Substitutions in an antibody Fv modeled against UPF0235 protein C0583_02285

The target is UPF0235 protein C0583_02285 from the Parcubacteria group, possibly one domain of it: MMSICQDQAEMFLMLFFFEKKMIEEIKKELKNKGEIYLKIKAVPNASKTEFKDRMADGTYKISVGAVPEKGKANTELIKYLVKEFGLDKKNIKLISGASSRLKLFKIVKNKNF

The starting Fv, with its heavy chain (HC) and light chain (LC) each numbered sequentially: VH: QVQLLESGAVLARPGTSVKISCKASGFTISNSDLHWVKQRPGQGLEWIGGNYLEHGVVMYDPKFQGRVTITADTSTSTVFMELSSLRSEDTAVYYCAREQDSSFAYWGQGTLVTVSS VL: DIQMTQSPSSLSASVGDRVTITCKASQDIGIFFSWYQQKPEKAPKSLIYYADDLKDGVPSRFSGSGSGTDYTLTISSLQPEDFATYYCLQYSSPRGTFGGGTKVEIK

Structure prediction before any mutation:
């Protein structure tokens, strides 16, 4: 039987794995298609930015480590997605939802060097 | 180049314990996921458990829970598996493997453990 | 727990044959599926990861397909060096599961 500390550690690993797997699926889709569209439901005022879930319609729920004002959430989301997918800022574009929790991003993979 | 070098074959008696090692080179184990896989003679591959070192967590298949202990020593770049209360069905080759891209991309050469009365 | 059902358990084939091996998962595992080849007294060797990505150095006669719960390894024209045992692995969670294996033998 695992201790309470061990059970909490396993739960956090399972949550991390769930997030990591969502990101891996997006990366493979981007590699295969060259460009993708991500539908995102943003949840601001979080302690950190991370993928939380994939909804039945394919929308990704992302907690955002920023307040929901003056584009701060959009800036943080773009920064996070650039970092997670190893992209240039030019390769990610907010298509719609600048003042909405429901956002559409276009992501294009990096060109050959 | 990534390499996993396992310790030598072991002959053990029932009821005793064995600890086998897997020495890694070519990568940093502290941020890696390292796994142990069992294969009995003429049989298939069985996942035993995985050490998620960055998270400080070891996950086990319930079948092995309580008899297997997976540990690591990052200062020597080595992962260990200890199997206790040995039985005849523990006679097998034991592989360590490194996960990459959600697959077991690199494998040790295997350690034969023979349990005989 | 995720169960992996691999079929067939063995098959006999001739050089040049198209060979198909399947694995079924008890739940949706997405792309977190891989194929391995094992020859006698050797460690397994990675063939395919992310369901259909060929590992570097693996001949193009090998291909993977499938998503969700049903996955297939295809050898388009079997060669003498392909007589081996093949295993699938799901790794959608921190607890991986191997299929039971498929031994491909010369007819």

All complexes here are models, and all binding outcomes are predicted from them rather than measured.

Problem: What does H to M at position 55, in HC CDR-H2, do to the starting design?

Solution: Predicted affinity is about the same, so H55 stays. Histidine rests against target L13 and F16. Methionine also reaches F12, but the extra nonpolar contact brings no clear gain.

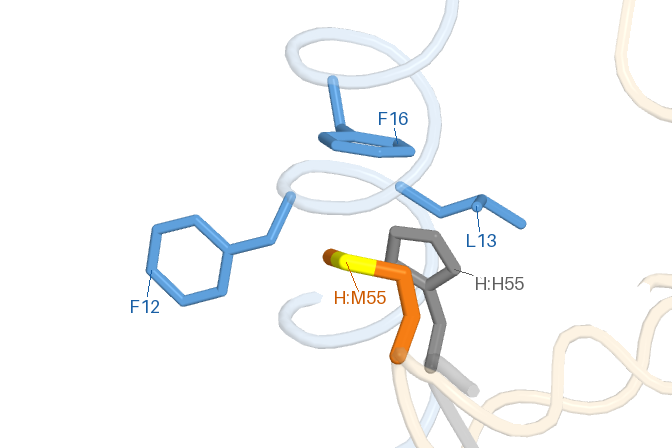
H to M at HC position 55, with the old side chain gray, the new one orange, and target F12, L13 and F16 blue. Each close-up shows one of several predicted models, with close polar atoms joined by dashes; the text follows the consensus of the predictions, so the two can differ.

Problem: What about H to K at the same position?

Solution: Predicted affinity is higher, and this mutant becomes the running best. Lysine extends histidine's contacts to target F12, and HC S102 gains a hydrogen bond to target K20. Lysine's hydrocarbon stem may cover the nonpolar patch while its charged tip stays in water. Methionine touches the same residues, so packing alone cannot explain the gain.

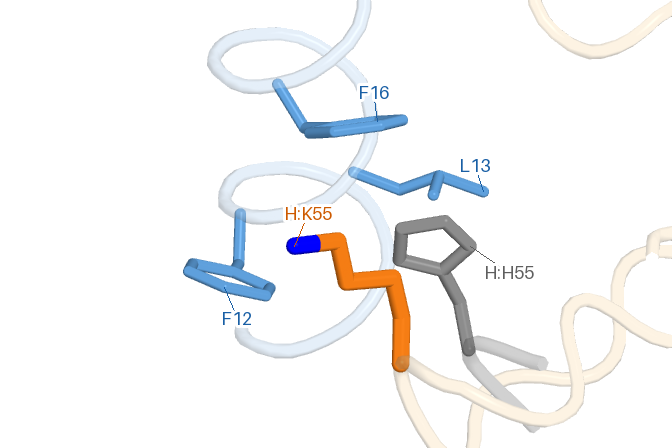
H to K at HC position 55, with target F12, L13 and F16.

Problem: How does LC F to W at position 32, together with Y to R at position 91, compare?

Solution: The pair is predicted to strengthen binding and joins HC K55 in the running best. In CDR-L1, W32 keeps phenylalanine's contacts with target K21 and E25 and hydrogen-bonds to E24, which a phenyl ring cannot do. In CDR-L3, R91 gives up tyrosine's contact with target F17 and sits near the like-charged K20. Elsewhere, HC Y60 and Q65 engage target Q6. Tryptophan looks the likelier contributor, but neither substitution is tested alone.

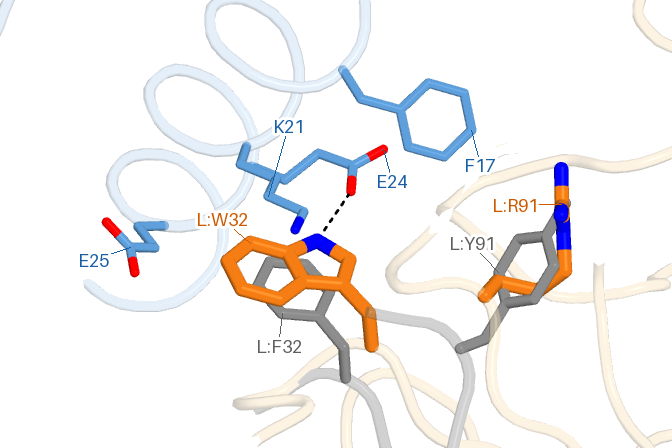
F to W at LC position 32 and Y to R at 91, with target F17, K21, E24 and E25.

Problem: In HC CDR-H3, what follows from S to N at position 102?

Solution: Predicted affinity is much lower. Serine hydrogen-bonds to target K20 and E24, whereas asparagine only grazes F17 and E24. Although also polar, the larger amide probably cannot fit where the hydroxyl does.

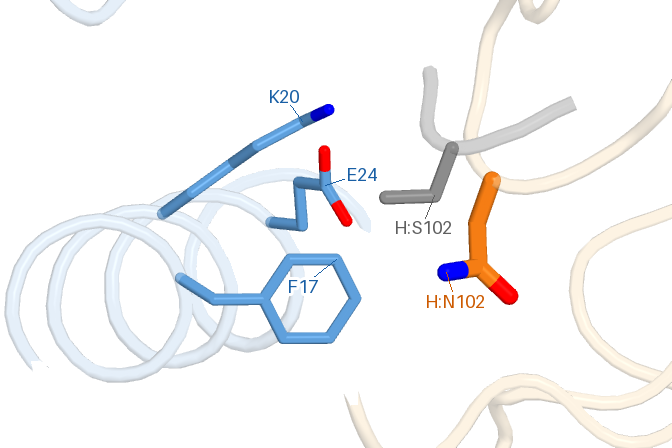
S to N at HC position 102, with target F17, K20 and E24.

Problem: How does Y to I at position 52, in HC CDR-H2, fare?

Solution: It is computed to be strongly unfavorable. Tyrosine lies against target L13 and F17. Isoleucine keeps L13 but trades F17 for F16, and nearby HC V57 and M59 lose target A9. A flat aromatic ring seems to seat this loop better than a short, branched side chain.

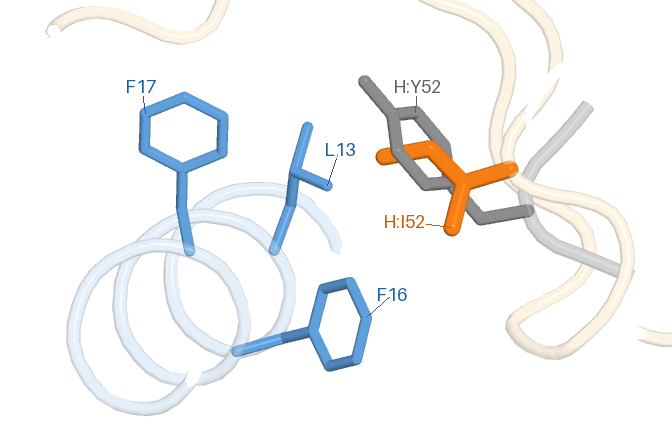
Y to I at HC position 52, with target L13, F16 and F17.

Problem: Back at HC position 102, what does S to L do?

Solution: It is predicted to weaken binding greatly. Leucine touches target F17, K20 and E24 but cannot make serine's hydrogen bonds, and HC Y52 loses target F17. Taken with asparagine, this suggests that the site needs both small size and a hydroxyl.

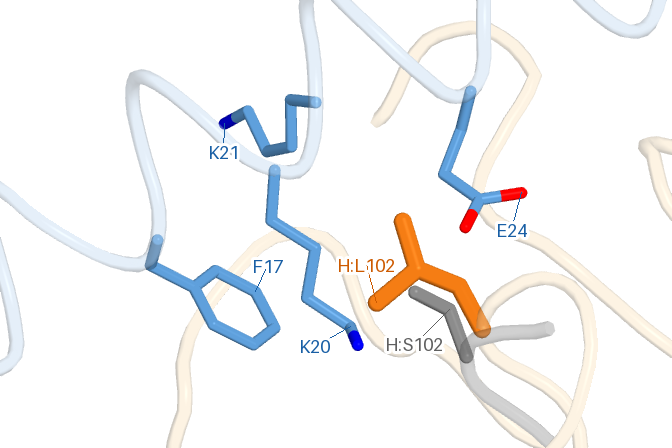
S to L at HC position 102, with target F17, K20, K21 and E24.

Problem: What happens with LC Y to E at position 49 plus D to Q at position 52?

Solution: Predicted affinity is far lower. At framework position 49, both tyrosine and glutamate merely brush target K31. In CDR-L2, D52 forms a salt bridge with target K28, while neutral glutamine finds no lasting partner. That lost bridge is a plausible cause, though the two effects are not separated.

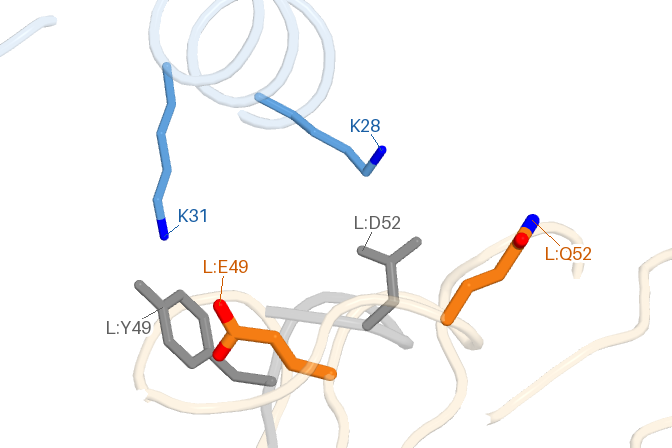
Y to E at LC position 49 and D to Q at 52, with target K28 and K31.

Problem: What is the effect of S to Y at position 93, in LC CDR-L3?

Solution: Predicted affinity is essentially unchanged, and S93 stays. Serine hardly reaches target F17, while tyrosine leans on M14. The new contact may be too peripheral to matter.

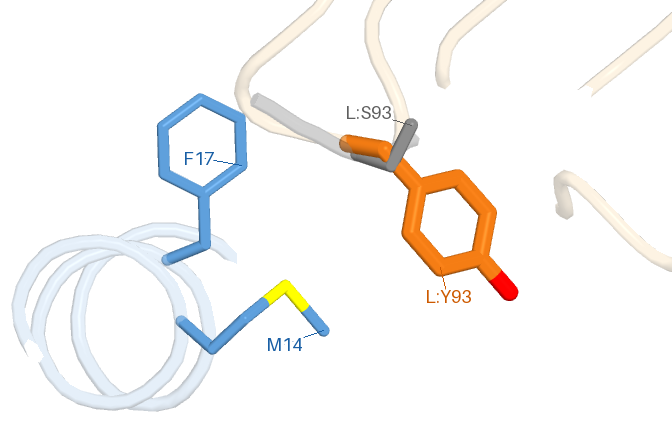
S to Y at LC position 93, with target M14 and F17.

Problem: And next door, S to N at LC position 92?

Solution: The substitution is computed to be neutral and is not kept. Both residues hydrogen-bond to target K21 through backbone and side chain, so here the amide appears able to stand in for the hydroxyl.

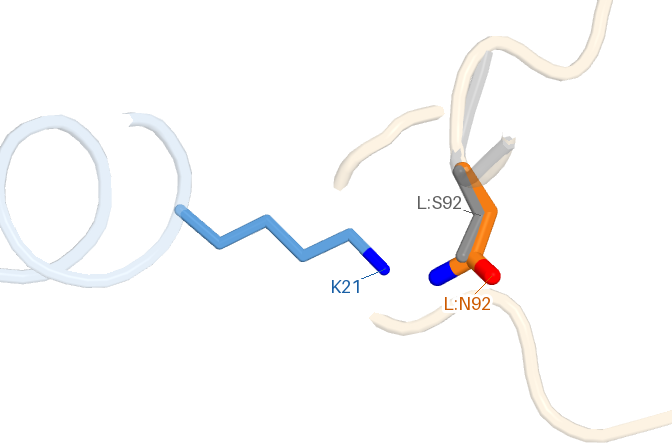
S to N at LC position 92, with target K21.

Problem: How does K to Y at HC position 55 compare with the running best?

Solution: Predicted affinity is much lower. Lysine's steady contact in the current model is target F16, which tyrosine also touches, so local contacts do not explain the drop. However, HC M59 loses target A9, and HC Y60 and Q65 lose Q6, suggesting that the bulky ring shifts this edge of the interface.

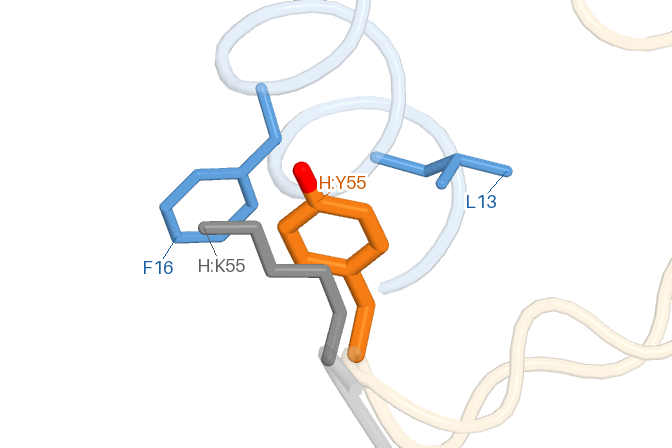
K to Y at HC position 55, with target L13 and F16.

Problem: What comes of LC Y to K at position 49 with D to R at position 53?

Solution: The pair is computed to be strongly unfavorable. Beforehand, Y49 skims target K31, and D53 in CDR-L2 touches K31 and forms a salt bridge with K28. The mutant yields no reliable bound structure, so its contacts are unknown. Repulsion between the added positive charges and these lysines is a reasonable guess.

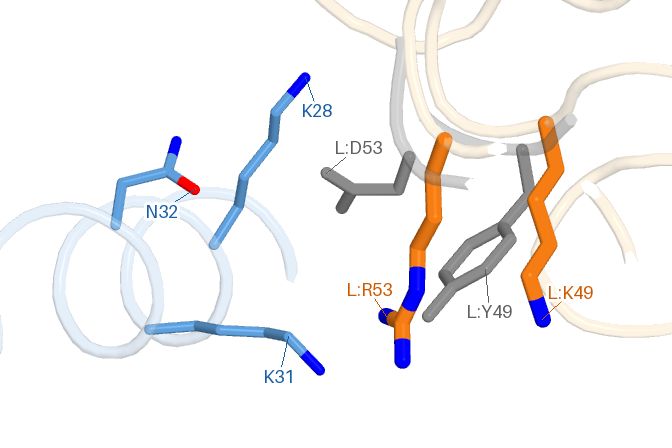
Y to K at LC position 49 and D to R at 53, with target K28, K31 and N32.

Problem: What does D to Y at LC position 52 do on its own?

Solution: It is predicted to weaken binding sharply. The salt bridge to target K28 disappears, and tyrosine makes no stable contact in its place. The earlier mutant carrying glutamine here also loses this bridge, so the negative charge probably matters.

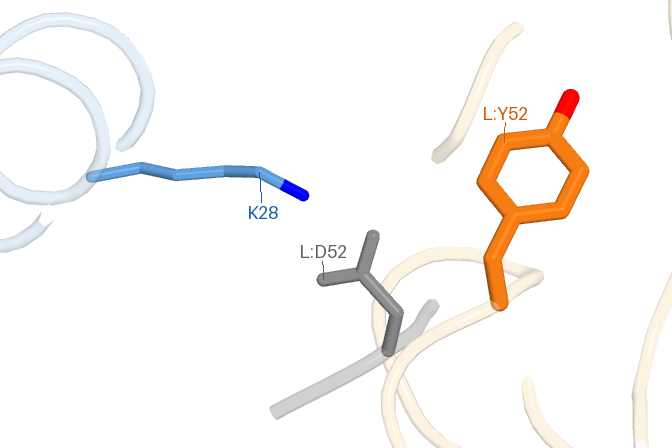
D to Y at LC position 52, with target K28.

Problem: Consider K to L at HC position 55 with S to M at LC position 92. What results?

Solution: Predicted affinity is far lower. HC L55 touches target F16, as lysine does. LC M92 keeps the backbone hydrogen bond to target K21 but replaces serine's side-chain bond with simple packing, and HC S102 loses its bond to target K20. Either substitution, or both, could be responsible.

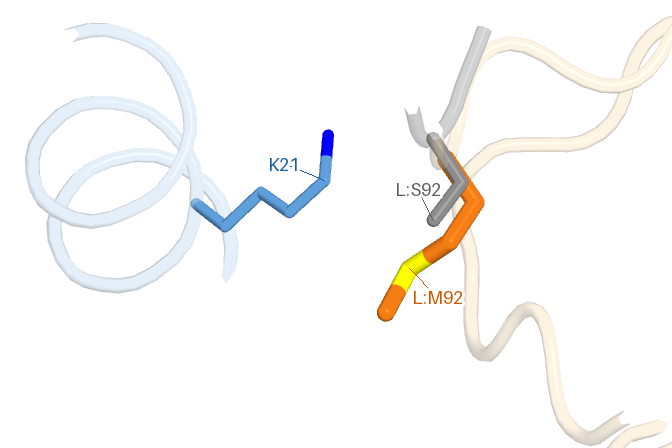
S to M at LC position 92, with target K21.

Problem: Where does Y to D at position 50, in LC CDR-L2, lead?

Solution: It is computed to be very unfavorable. Tyrosine lies across target E24 and K28. Aspartate retains the backbone hydrogen bond to K28, but loses the ring's packing and brings a negative charge close to E24. Both changes likely hurt, even with a lysine nearby.

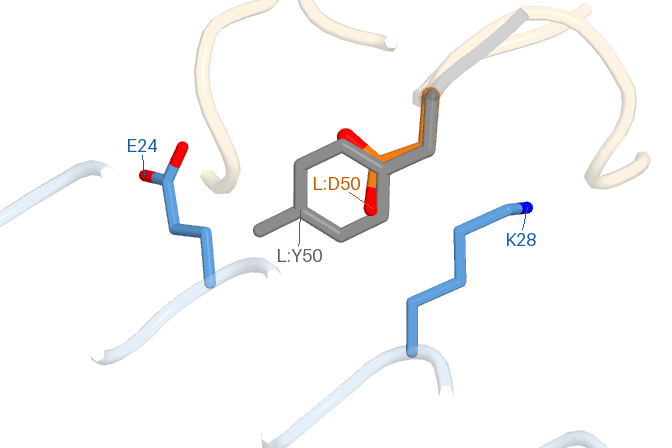
Y to D at LC position 50, with target E24 and K28.

Problem: In the same loop, how does D to I at LC position 53 fare?

Solution: Predicted affinity is higher, and I53 enters the running best. Aspartate's salt bridge to target K28 goes, and isoleucine nestles against K28 and K31. It probably covers their hydrocarbon stems, while LC D52 still answers the charge of K28, which may make a second acid dispensable.

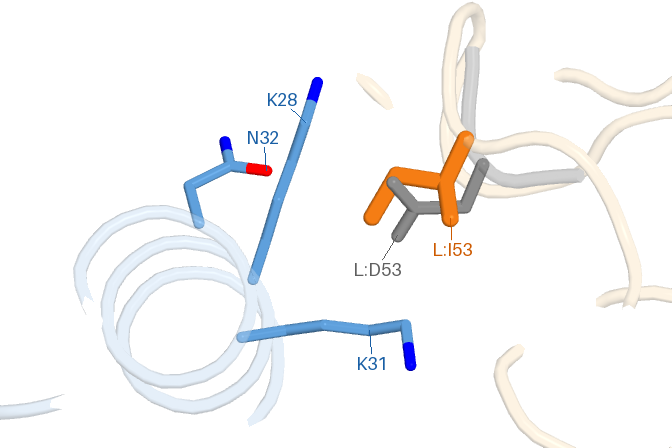
D to I at LC position 53, with target K28, K31 and N32.

Problem: What follows from P to Y at position 94, in LC CDR-L3?

Solution: It is predicted to weaken binding. Proline sits against target L13, M14 and F17. Tyrosine keeps L13 and F17 and hydrogen-bonds to E10, but loses M14. Proline's compact shape and rigid backbone may be worth more than the new bond.

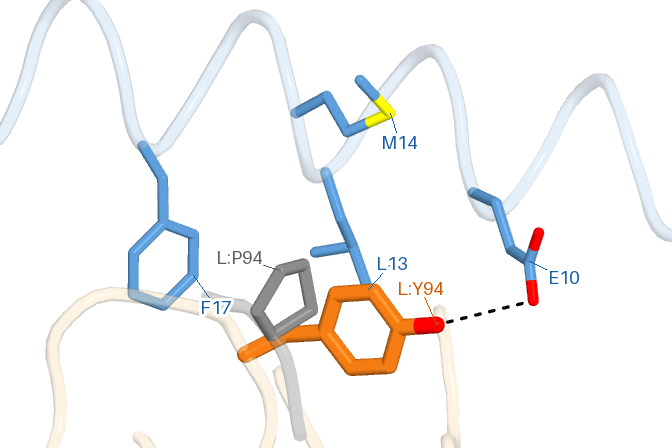
P to Y at LC position 94, with target E10, L13, M14 and F17.

Problem: What about HC V to P at position 57 with D to Y at position 101?

Solution: Predicted affinity is much lower. V57 in CDR-H2 contacts target A9, F12 and L13, while D101 in CDR-H3 only skirts E24 and K27. The mutant cannot be placed on the target with confidence. Proline might distort its loop, or tyrosine might crowd the interface, but the cause is unresolved.

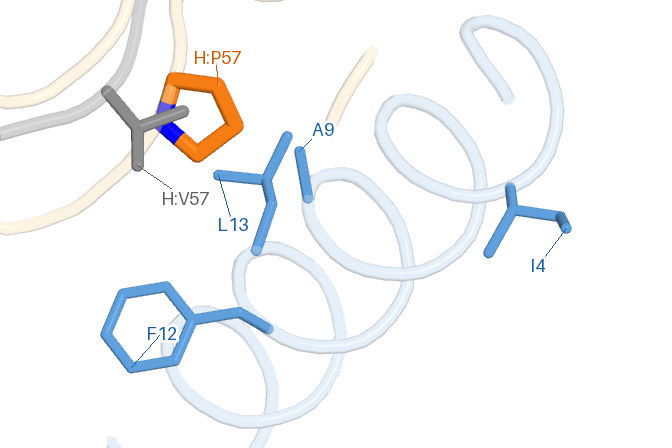
V to P at HC position 57, with target I4, A9, F12 and L13.

Problem: How does S to I at LC position 93 compare?

Solution: Predicted affinity is about level, so serine remains. Like tyrosine, isoleucine exchanges a faint contact with target F17 for one with M14, although HC E99 now loses its salt bridge to target K20. This position seems tolerant.

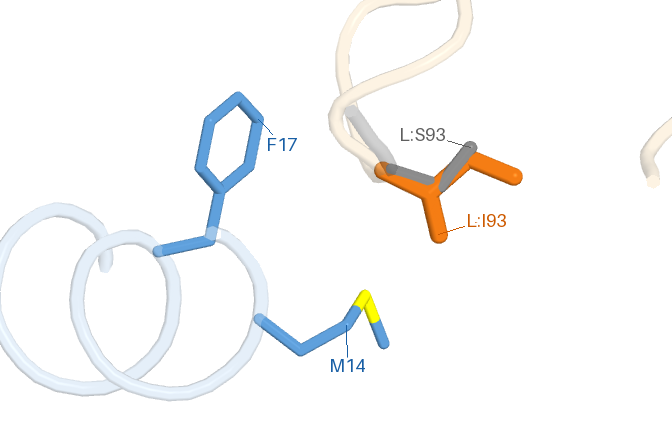
S to I at LC position 93, with target M14 and F17.

The overall best design carries HC K55 and LC W32, R91 and I53. Its predicted affinity is much higher than the starting design's, and its interface is modeled with confidence.

Its sequence is: VH: QVQLLESGAVLARPGTSVKISCKASGFTISNSDLHWVKQRPGQGLEWIGGNYLEKGVVMYDPKFQGRVTITADTSTSTVFMELSSLRSEDTAVYYCAREQDSSFAYWGQGTLVTVSS VL: DIQMTQSPSSLSASVGDRVTITCKASQDIGIWFSWYQQKPEKAPKSLIYYADILKDGVPSRFSGSGSGTDYTLTISSLQPEDFATYYCLQRSSPRGTFGGGTKVEIK

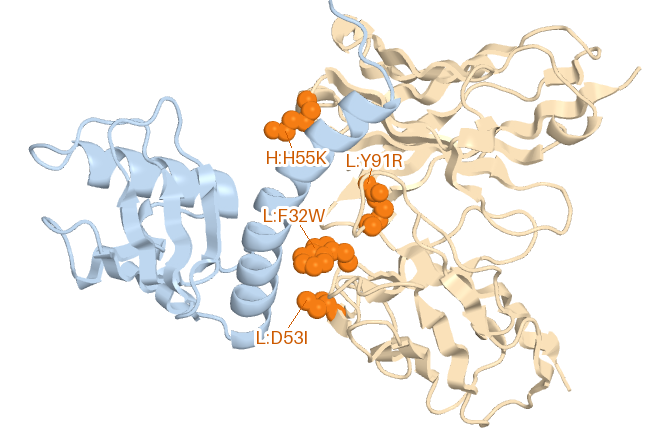
The final complex, with the target pale blue, the binder pale orange, and side chains that differ from the start as orange spheres.

The predictions favor a binder that matches two kinds of helical surface on this target. The nonpolar stretch of A9, F12, L13, M14, F16 and F17 is covered by aromatic Y52, flexible K55, V57 and M59 of the HC, and by compact P94 of the LC. At its edges, HC residues 58 and 60 hydrogen-bond to target Q6 through their backbones, and LC R95 pairs with target E10.

The charged stretch from K20 to K31 calls for well-placed polar groups: acids at HC 99 and LC 52 for target K20 and K28, a small hydroxyl at HC 102 for K20 and E24, and serine or asparagine at LC 92 for K21. It also accepts packing along its long side chains, from aromatic LC W32 and Y50 and aliphatic LC I53. The models argue against enlarging HC 102, putting isoleucine at HC 52 or tyrosine at HC 55 or LC 94, removing the acid at LC 52, and placing an acid at LC 50. Adding positive charges at LC 49 and 53 together, facing target K28 and K31, is also best avoided.